The site on this polyketide cyclase/dehydrase from Helotiales posed a problem of mixed chemistry. Aromatic, aliphatic and methionine side chains offered a greasy surface, while amides and charged groups lay among and beside them. A binder had to cover the nonpolar parts without stranding the polar ones.

Target sequence: MPQREPPPFRVVSTTHSHVSIAASPLTVLSTILDTNTWDTWNTFNRSARIYHRPDPIPPNSSPELSSLFAKSDFLVPGCKYTESVHPKGTDLSLPGPEKGKQLNNLEVTSIDEFQEKDGKKSYRIVWYVVDWSPWLMQSRRTHQFVEKDGVTEYDSWTEMGGLLAWVVRWMASGLFKKRFQEAFESLKVYLESKGNSDAGDVTGEAEELETR

Starting design, a 70-residue minibinder: DEDEDDYADFDEFFRIQRLFRELVKAIRALARGGDPEALAEVRRLLRKLIKLLAKIARRKARKEEEAEEE

The two are predicted to dock like this:
């Protein structure tokens, strides 16, 4: 996987989060691209709504990415979407976003597949926050999915620039890191339990019938 | 306790965000026409922003003092 290029702005603050997930890189990627899953696992960004999708969808030489890009509620390169931000985190058992949430508009600039030296596939997503004066707020979020030792190493960086990034740094809190890390741990739990549940569907249904 | 402080920090950050967005709008309106109403809006938003930043600074100073007592 090639090194990430520096963003086209002066970075003032970087937040890095990491989780190891017992699922394939493509499974992890497809879950993140599927905006319909976010209310199930994403404790920080409970919703995503695509408000612009390029037509035609940009072509891609990867059959796997092309298949994902064909799905209408999936993030694709060039799409724009609105995400909800939930500062207090949320209990996943509760319905929908609460009043007072913050909305951010983002543009996905790239979704790429790479071949690693061992022949395995890895993936990278990049998106930017949009609709801010550049001197006030610039932000890039990068997601990488690399298989090592049978698990996916999921790394994410949120890079911020502009005056608001200095405010975040001045407040000296783990404002975004804690919430992103919690959301990524929730994604891990969701995907690992889904894999176990799929393998034991018949057993789980029989157990339910017995308790009746 | 600390989760409650985290929520206050997020709320204040988002208030600062909104104030800056409004301030940019007011400054642009002032630059286009020198409207006295736009100047008054800039002053109002700056006062609110300074007040909020001062509140945060006082809270940070209190927390730093508490950490040093340990």
């Amino acid at each position: 996987m090639p090194q990430r290029e520096p963003p086209p702005f002066r970075v003032v603050s970087t937040t890095h989060s990491h989780v190891s997930i017992a699922a394939s890189p493509l499974t992890v990627l497809s879950t993140i691209l599927d905006t319909n899953t976010w209310d199930t696992w994403n404790t920080f960004n409970r919703s995503a709504r695509i408000y612009h999708r390029p037509d035609p969808i940009p072509p891609n030489s990867s059959p796997e990415l092309s298949s994902l890009f064909a799905k209408s509620d999936f993030l694709v390169p060039g799409c724009k979407y609105t995400e909800s931000v939930h500062p207090k985190g949320t209990d996943l058992s509760l319905p929908g976003p609460e009043k007072g949430k913050q909305l951010n508009n983002l543009e996905v600039t790239s979704i790429d597949e790479f071949q690693e030296k061992d022949g395995k596939k890895s993936y990278r997503i990049v998106w930017y926050v949009v609709d801010w004066s550049p001197w006030l707020m610039q932000s890039r979020r990068t997601h990488q999915f690399v298989e090592k030792d049978g698990v996916t190493e999921y790394d994410s960086w949120t890079e911020m620039g502009g005056l608001l990034a200095w405010v975040v740094r001045w407040m000296a809190s783990g404002l975004f890191k804690k919430r992103f890390q919690e959301a990524f741990e929730s994604l891990k739990v969701y995907l690992e339990s889904k894999g176990n549940s799929d393998a034991g569907d018949v057993t789980g249904e029989a157990e339910e019938l017995e308790t009746r | 306790d600390e989760d409650e402080d985290d929520y206050a920090d997020f709320d204040e950050f988002f208030r600062i965000q909104r104030l800056f967005r409004e301030l940019v709008k007011a400054i642009r309106a002032l630059a286009r026409g020198g409207d006295p109403e736009a100047l008054a809006e800039v002053r109002r938003l700056l006062r609110k922003l300074i007040k909020l930043l001062a509140k945060i600074a006082r809270r940070k100073a209190r927390k730093e003092e508490e950490a040093e007592e340990e």

All structures and effects on binding described here were predicted by computer, and none was measured.

The binder's first helix ran across the site, and its second rested against target W170. Each variant was made from, and compared with, the parent sequence, meaning the best design up to that point.

The first variant carried Q17R, in the first helix, where glutamine had rested against target W132 and L164. This binder was predicted to bind more strongly than the starting design. R17 kept those contacts, reached target M137, and hydrogen-bonded to target Q102 and N104. Arginine probably suited this spot because its long stem could lie along nonpolar residues while its tip reached the amides. The variant became the parent sequence.

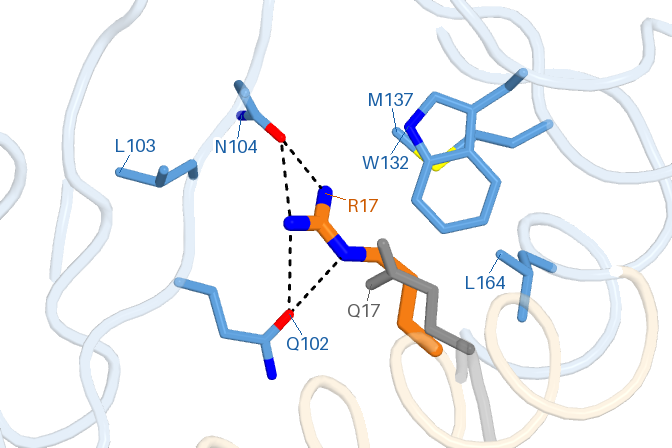
Q17R with target Q102, N104, W132, M137 and L164, showing the old side chain in gray, the new one in orange and target residues in blue. Here and below, any dashes link polar atoms that lie close in one sampled model; a bond that most other predictions lack is treated as absent in the text.

Y7F, F10H, F14V and K60A came next. Binder Y7 had touched target R179, F10 had sat among target P87, L175, F176 and R179, and F14 had covered target V85, P87, Q102 and F176. On the second helix, K60 had lain against target W170 and hydrogen-bonded to its backbone. With these replacements introduced, predicted affinity fell sharply, and no reliable binding arrangement emerged. A polar ring at 10 and a short side chain at 14 may have left the greasy surface poorly covered, though no single replacement could be blamed.

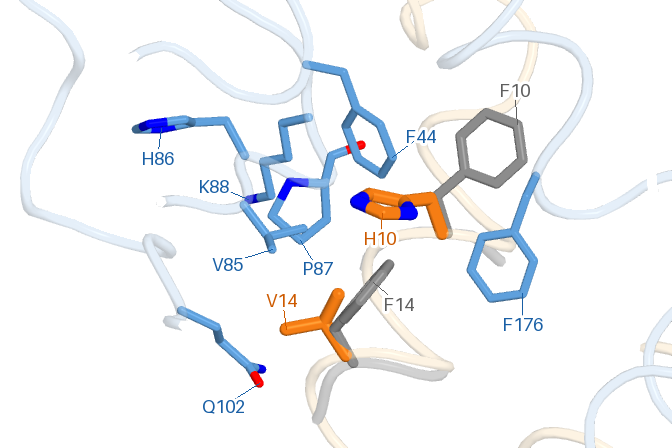
F10H and F14V, overlaid on the parent's pose, with target F44, V85, P87, Q102 and F176.

Another variant combined F10W, E12N, F13I and R21Q. Beside F10, binder F13 had spanned target L164, V167, V168, M171, L175 and F176. E12 had only grazed target M171, while R21 had touched target W132 and bonded to the backbone of D131. Taken together, these replacements were expected to bind the target less tightly. W10 kept the old contacts and added target F44, and N12 changed little, but I13 held only V168 and M171, and Q21 lost the backbone bond. The shorter reach of isoleucine was a plausible cause, and the parent sequence stayed.

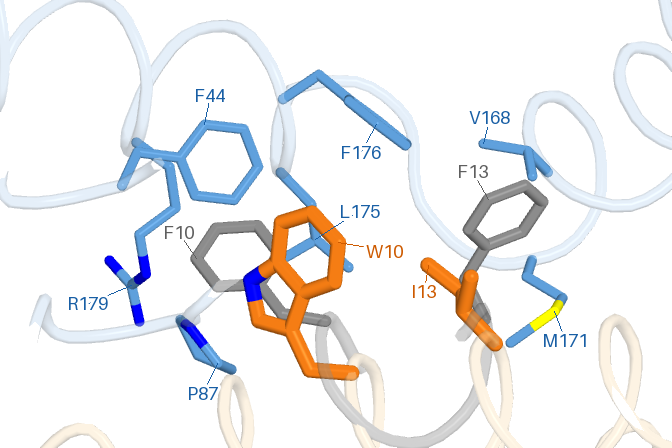
F10W and F13I with target F44, P87, V168, M171, L175 and F176.

F10M and F14L replaced the two phenylalanines that met target P87 and F176. The pair probably improved binding, according to the prediction. M10 touched target F44, P87, L175 and F176, while L14 kept P87, Q102 and a hydrogen bond from its own backbone to Q102, but gave up V85 and F176. The contacts alone did not explain the gain; more flexible nonpolar side chains may have let the helix settle better. Both replacements were carried forward.

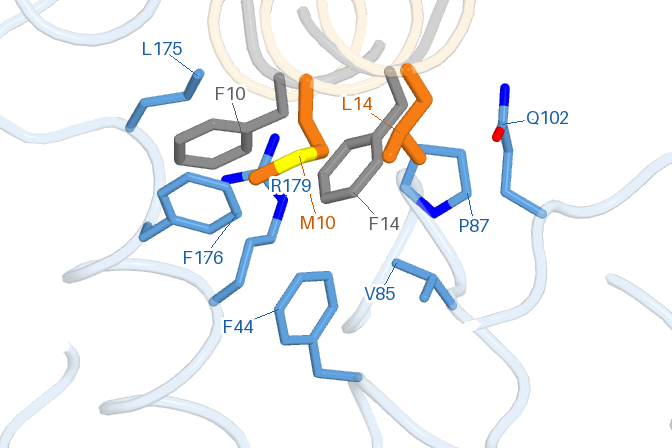
F10M and F14L with target F44, V85, P87, Q102, L175 and F176.

L14Y was paired with F20M. Binder L14 had lain on target P87 and Q102, and F20 on target L136, L163 and L164. This binder was predicted to bind about as strongly as the parent sequence, which was kept. Y14 reached V85 and F176 but lost the backbone bond, M20 retained the partners of F20, and binder F13 slipped off target V167. Both positions seemed to allow some choice among sizeable side chains.

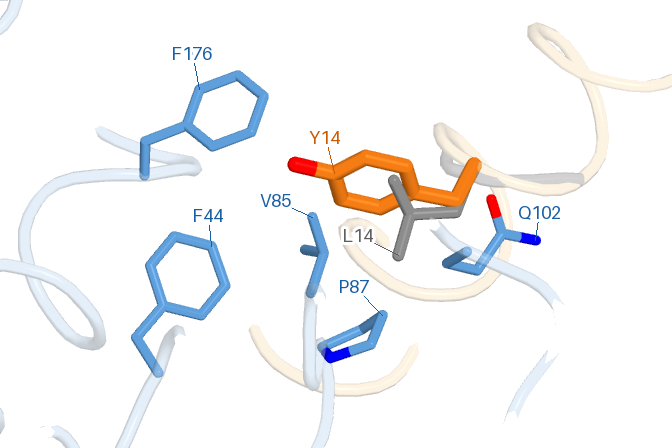
L14Y with target F44, V85, P87, Q102 and F176.

Y7R and F13I altered the tyrosine lying against target K88 and R179 and the phenylalanine in the hydrophobic patch around target V168. With these introduced, computed affinity dropped steeply, and the binder could not be placed with confidence. Arginine would have brought positive charge to an already basic spot, and isoleucine had earlier covered little of the patch, so either could have contributed.

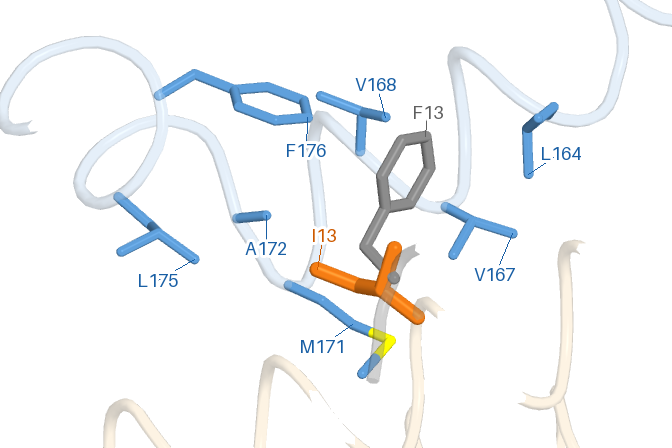
F13I with target L164, V167, V168, M171, L175 and F176.

Y7A, D11E, R17Y and R21H were then combined. Binder Y7 had touched target K88 and R179, and D11 target P87. R17 had bonded to target Q102, N104 and the L103 backbone, and R21 to the target D131 backbone beside W132. This variant was expected to bind far less tightly than the parent sequence. It yielded no dependable pose, so its contacts were unknown. Losing the ring at 7 and the arginine's bonding tip at 17 seemed the likeliest causes.

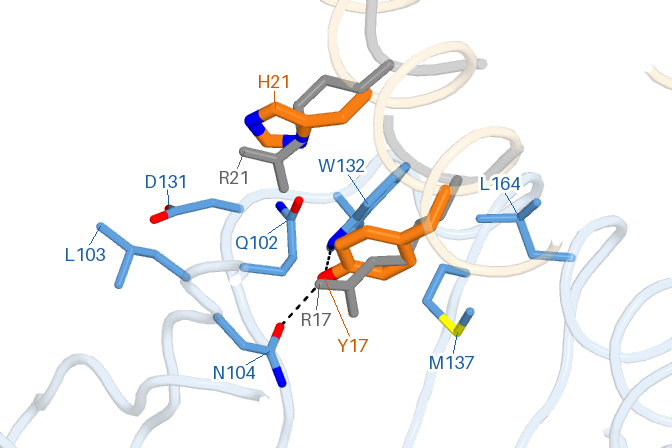
R17Y and R21H with target Q102, L103, N104, D131 and W132.

R21H appeared again alongside D6N, D9M and L53F. Binder D6 had rested on target K178, D9 had brushed target M171, A172 and L175, R21 had met target D131 and W132, and L53, on the second helix, had touched target W170. In the prediction, this set probably improved binding. N6 hydrogen-bonded to target R179 and the L175 backbone, M9 settled on A172, and F53 reached target V167 as well as W170. H21 stayed on W132 without the backbone bond. Nearby, binder D3 and E4 gained salt bridges to target R179 and K88, and Y7 reached target P87. Removing charge from the edge of the greasy surface and enlarging residue 53 may both have helped, but the credit belonged to the group, which entered the parent sequence whole.

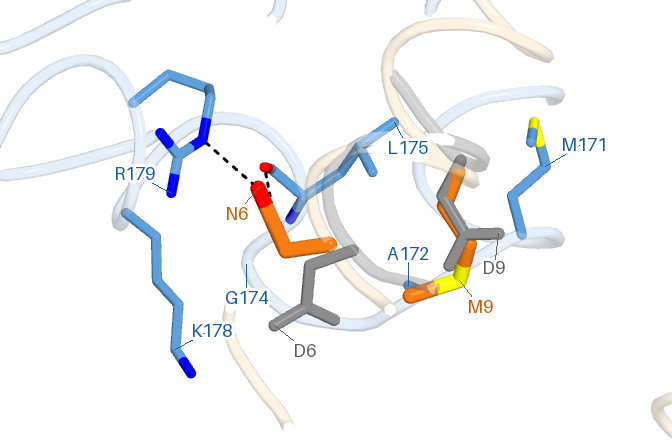
D6N and D9M with target M171, A172, L175, K178 and R179.

D11E lengthened a binder side chain that had only skimmed target P87. This binder was predicted to bind about as strongly as the parent sequence. E11 made fuller contact with P87, but binder M10 lost target R179, and binder R18 lost target K101 and Q102. These shifts may have cancelled out, and D11 was retained.

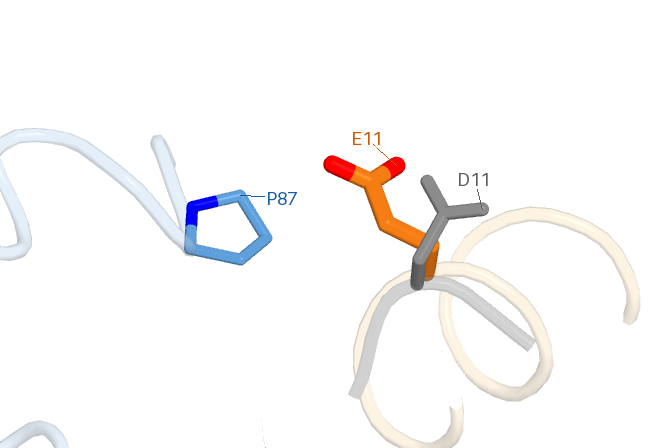
D11E with target P87.

D3E was combined with F20M. Binder D3 had formed salt bridges with target K178 and R179, and F20 had covered target L136, L163 and L164. With both introduced, modelled affinity held roughly steady. E3 kept the bridge to R179 but approached the like charge of target E182, and M20 touched only L136. These outlying positions appeared forgiving, though the variant did not displace the parent sequence.

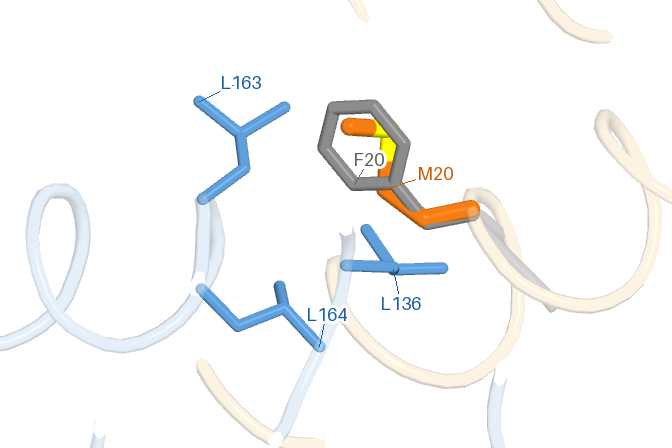
F20M with target L136, L163 and L164.

F13W and R17Y changed neighbors one helical turn apart. Binder F13 had occupied the patch running from target L164 to F176, and R17 had linked target Q102 and N104 with W132, M137 and L164. The variant was expected to bind much less tightly. W13 bonded to Q102 but left L175, while Y17 bonded to N104 and the L103 backbone but left M137 and L164. Binder L14 and R18 both lost interactions with Q102, and Y7 its bond to target R179. The bulkier rings may have pushed the helix out of its seat despite their new hydrogen bonds.

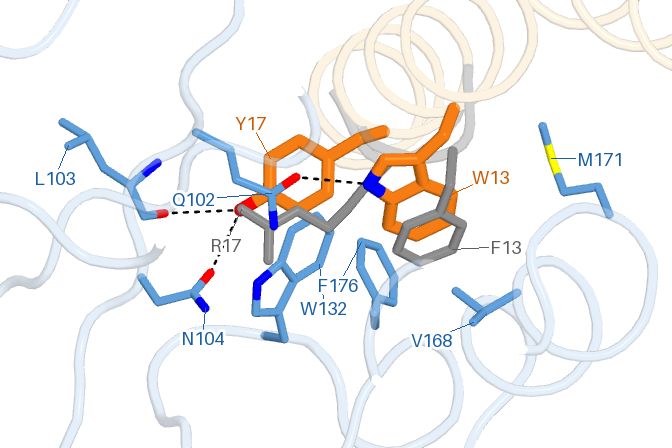
F13W and R17Y with target Q102, N104, W132, V168, M171 and F176.

Y7L and F53A removed an aromatic ring from each helix. Binder Y7 had lain against target P87, K88 and R179, hydrogen-bonding to R179 and E182, and F53 had covered target V167 and W170. By prediction, the pair probably impaired binding severely, leaving no well-defined complex. Leucine could not supply the tyrosine's hydrogen bonds and alanine offered little surface, so both anchors may have weakened at once.

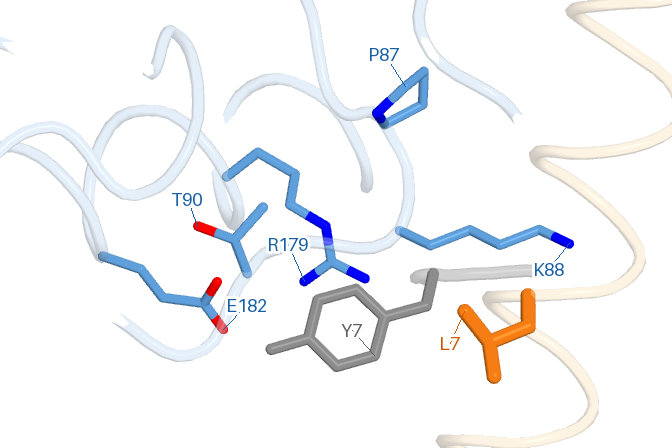
Y7L with target P87, K88, R179 and E182.

I56A trimmed a second-helix side chain that had rested on target W170 and M171. This binder was predicted to bind far more weakly than the parent sequence. A56 still touched both residues and binder M9 gained M171, but binder E4 lost its bridge to target K88, Y7 its bond to target R179, and M10 its contact with R179. The local partners did not explain so large a loss. Isoleucine's bulk may have filled the space beside W170 and steadied the first helix too.

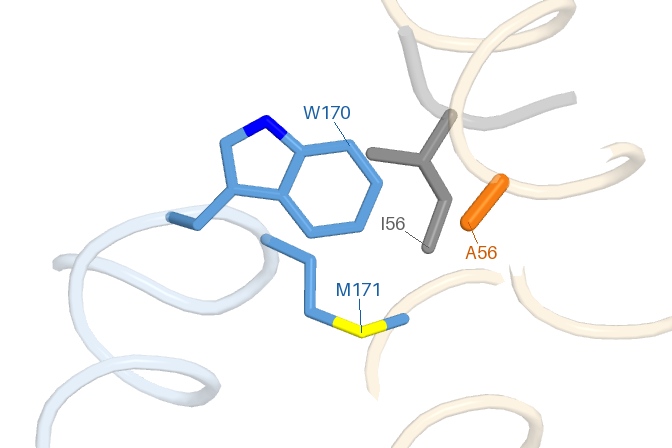
I56A with target W170 and M171.

E2A, F13Y, R28M and F53Y followed. Binder E2 had paired with target K178 and R28 had bonded to target S133, while F13 had sat in the hydrophobic patch and F53 on target V167 and W170. With these introduced, predicted affinity plunged, and no trustworthy pose remained. Hydroxyl groups may have been unwelcome in such greasy surroundings, although the loss of the polar links could also have mattered.

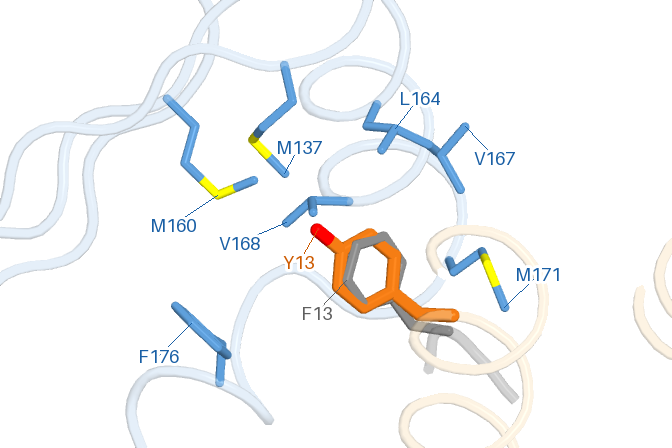
F13Y with target M137, M160, L164, V167, V168 and F176.

E2R and N6A lay near the binder's N-terminus. E2 had formed a salt bridge with target K178, and N6 had touched K178 and bonded to target R179 and the L175 backbone. This variant was expected to bind less tightly than the parent sequence. R2 found no lasting partner and A6 merely brushed R179. Binder D3 and E4 also lost bridges to target R179 and K88, and Y7 left target P87. Reversing a charge and removing the amide probably loosened this whole end of the helix.

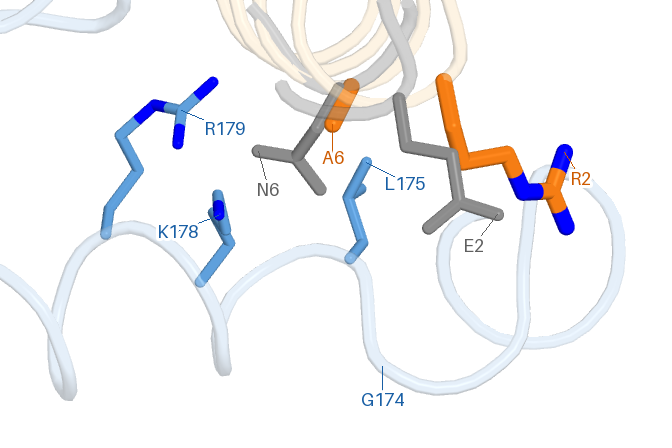
N6A and E2R with target G174, L175, K178 and R179.

M9F, E12K, F20L and K60L touched both helices. Binder M9 had rested on target A172, E12 had grazed target M171, F20 had covered target L136, L163 and L164, and K60 had bonded to the target W170 backbone. Computationally, the set probably impaired binding greatly, and the binder had no settled position. Crowding at 9 or the missing lysine bond could have been responsible, but the effects could not be separated.

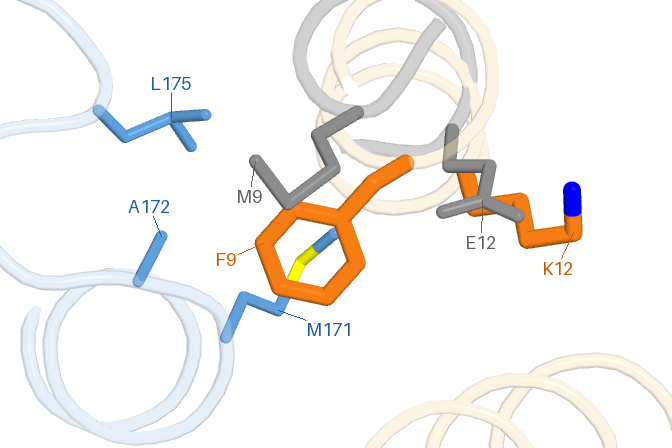
M9F and E12K, overlaid on the parent's pose, with target M171, A172 and L175.

M10P, F13L, R15M and R28M all fell in the first helix. Binder M10 had met target F44, P87, L175, F176 and R179, F13 had filled the adjoining patch, R15 had skimmed target Q102, and R28 had bonded to target S133. This binder was predicted to bind far more weakly than the parent sequence, with no credible pose. Proline, which lacks a backbone hydrogen-bond donor, may have disrupted the helix at the heart of the interface, and leucine would have covered less than phenylalanine.

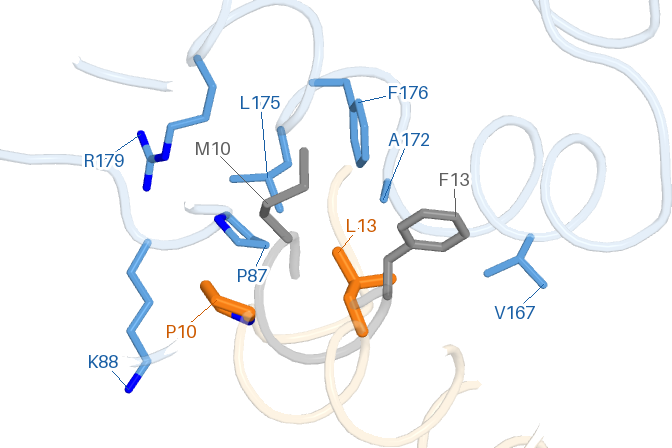
F13L and M10P with target P87, V167, L175, F176 and R179.

The best design overall carried D6N, D9M, F10M, F14L, Q17R, R21H and L53F. It was predicted to bind far better than the starting design, with a confidently modelled interface.

Final sequence: DEDEDNYAMMDEFLRIRRLFHELVKAIRALARGGDPEALAEVRRLLRKLIKLFAKIARRKARKEEEAEEE

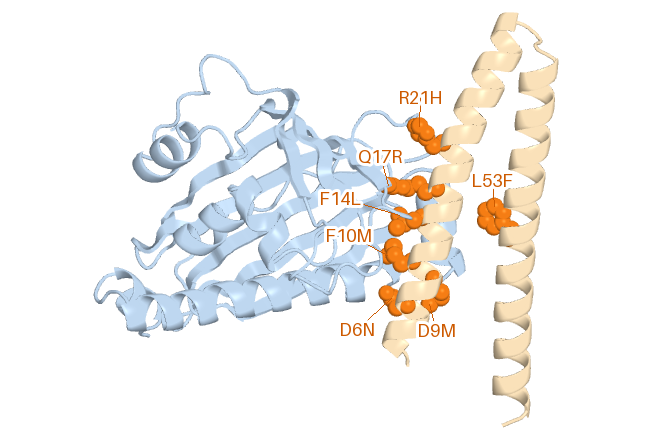
The final complex, with the target in pale blue, the binder in pale orange and side chains that differ from the start as orange spheres.

The predictions favored a nonpolar center on the binder's first helix, with phenylalanine at 13 and flexible methionine and leucine at 10 and 14. Arginine at 17, which improved predicted binding by itself, joined that center to target Q102 and N104. Toward target K88, K178 and R179, they favored acidic residues at 2 to 4, asparagine at 6 and tyrosine at 7. Around target W170, they favored the bulk of isoleucine at 56, accompanied by phenylalanine at 53 and lysine at 60. Binder positions 11 and 20, and the choice of acid at 3, allowed some latitude.

The clearest thing to avoid was shrinking binder I56 to alanine. Every variant that replaced binder Y7, F13 or K60 also fared worse, although always with other replacements present. The same caution applied to positive charge near the target's basic rim, tyrosine at 17 and proline within the first helix.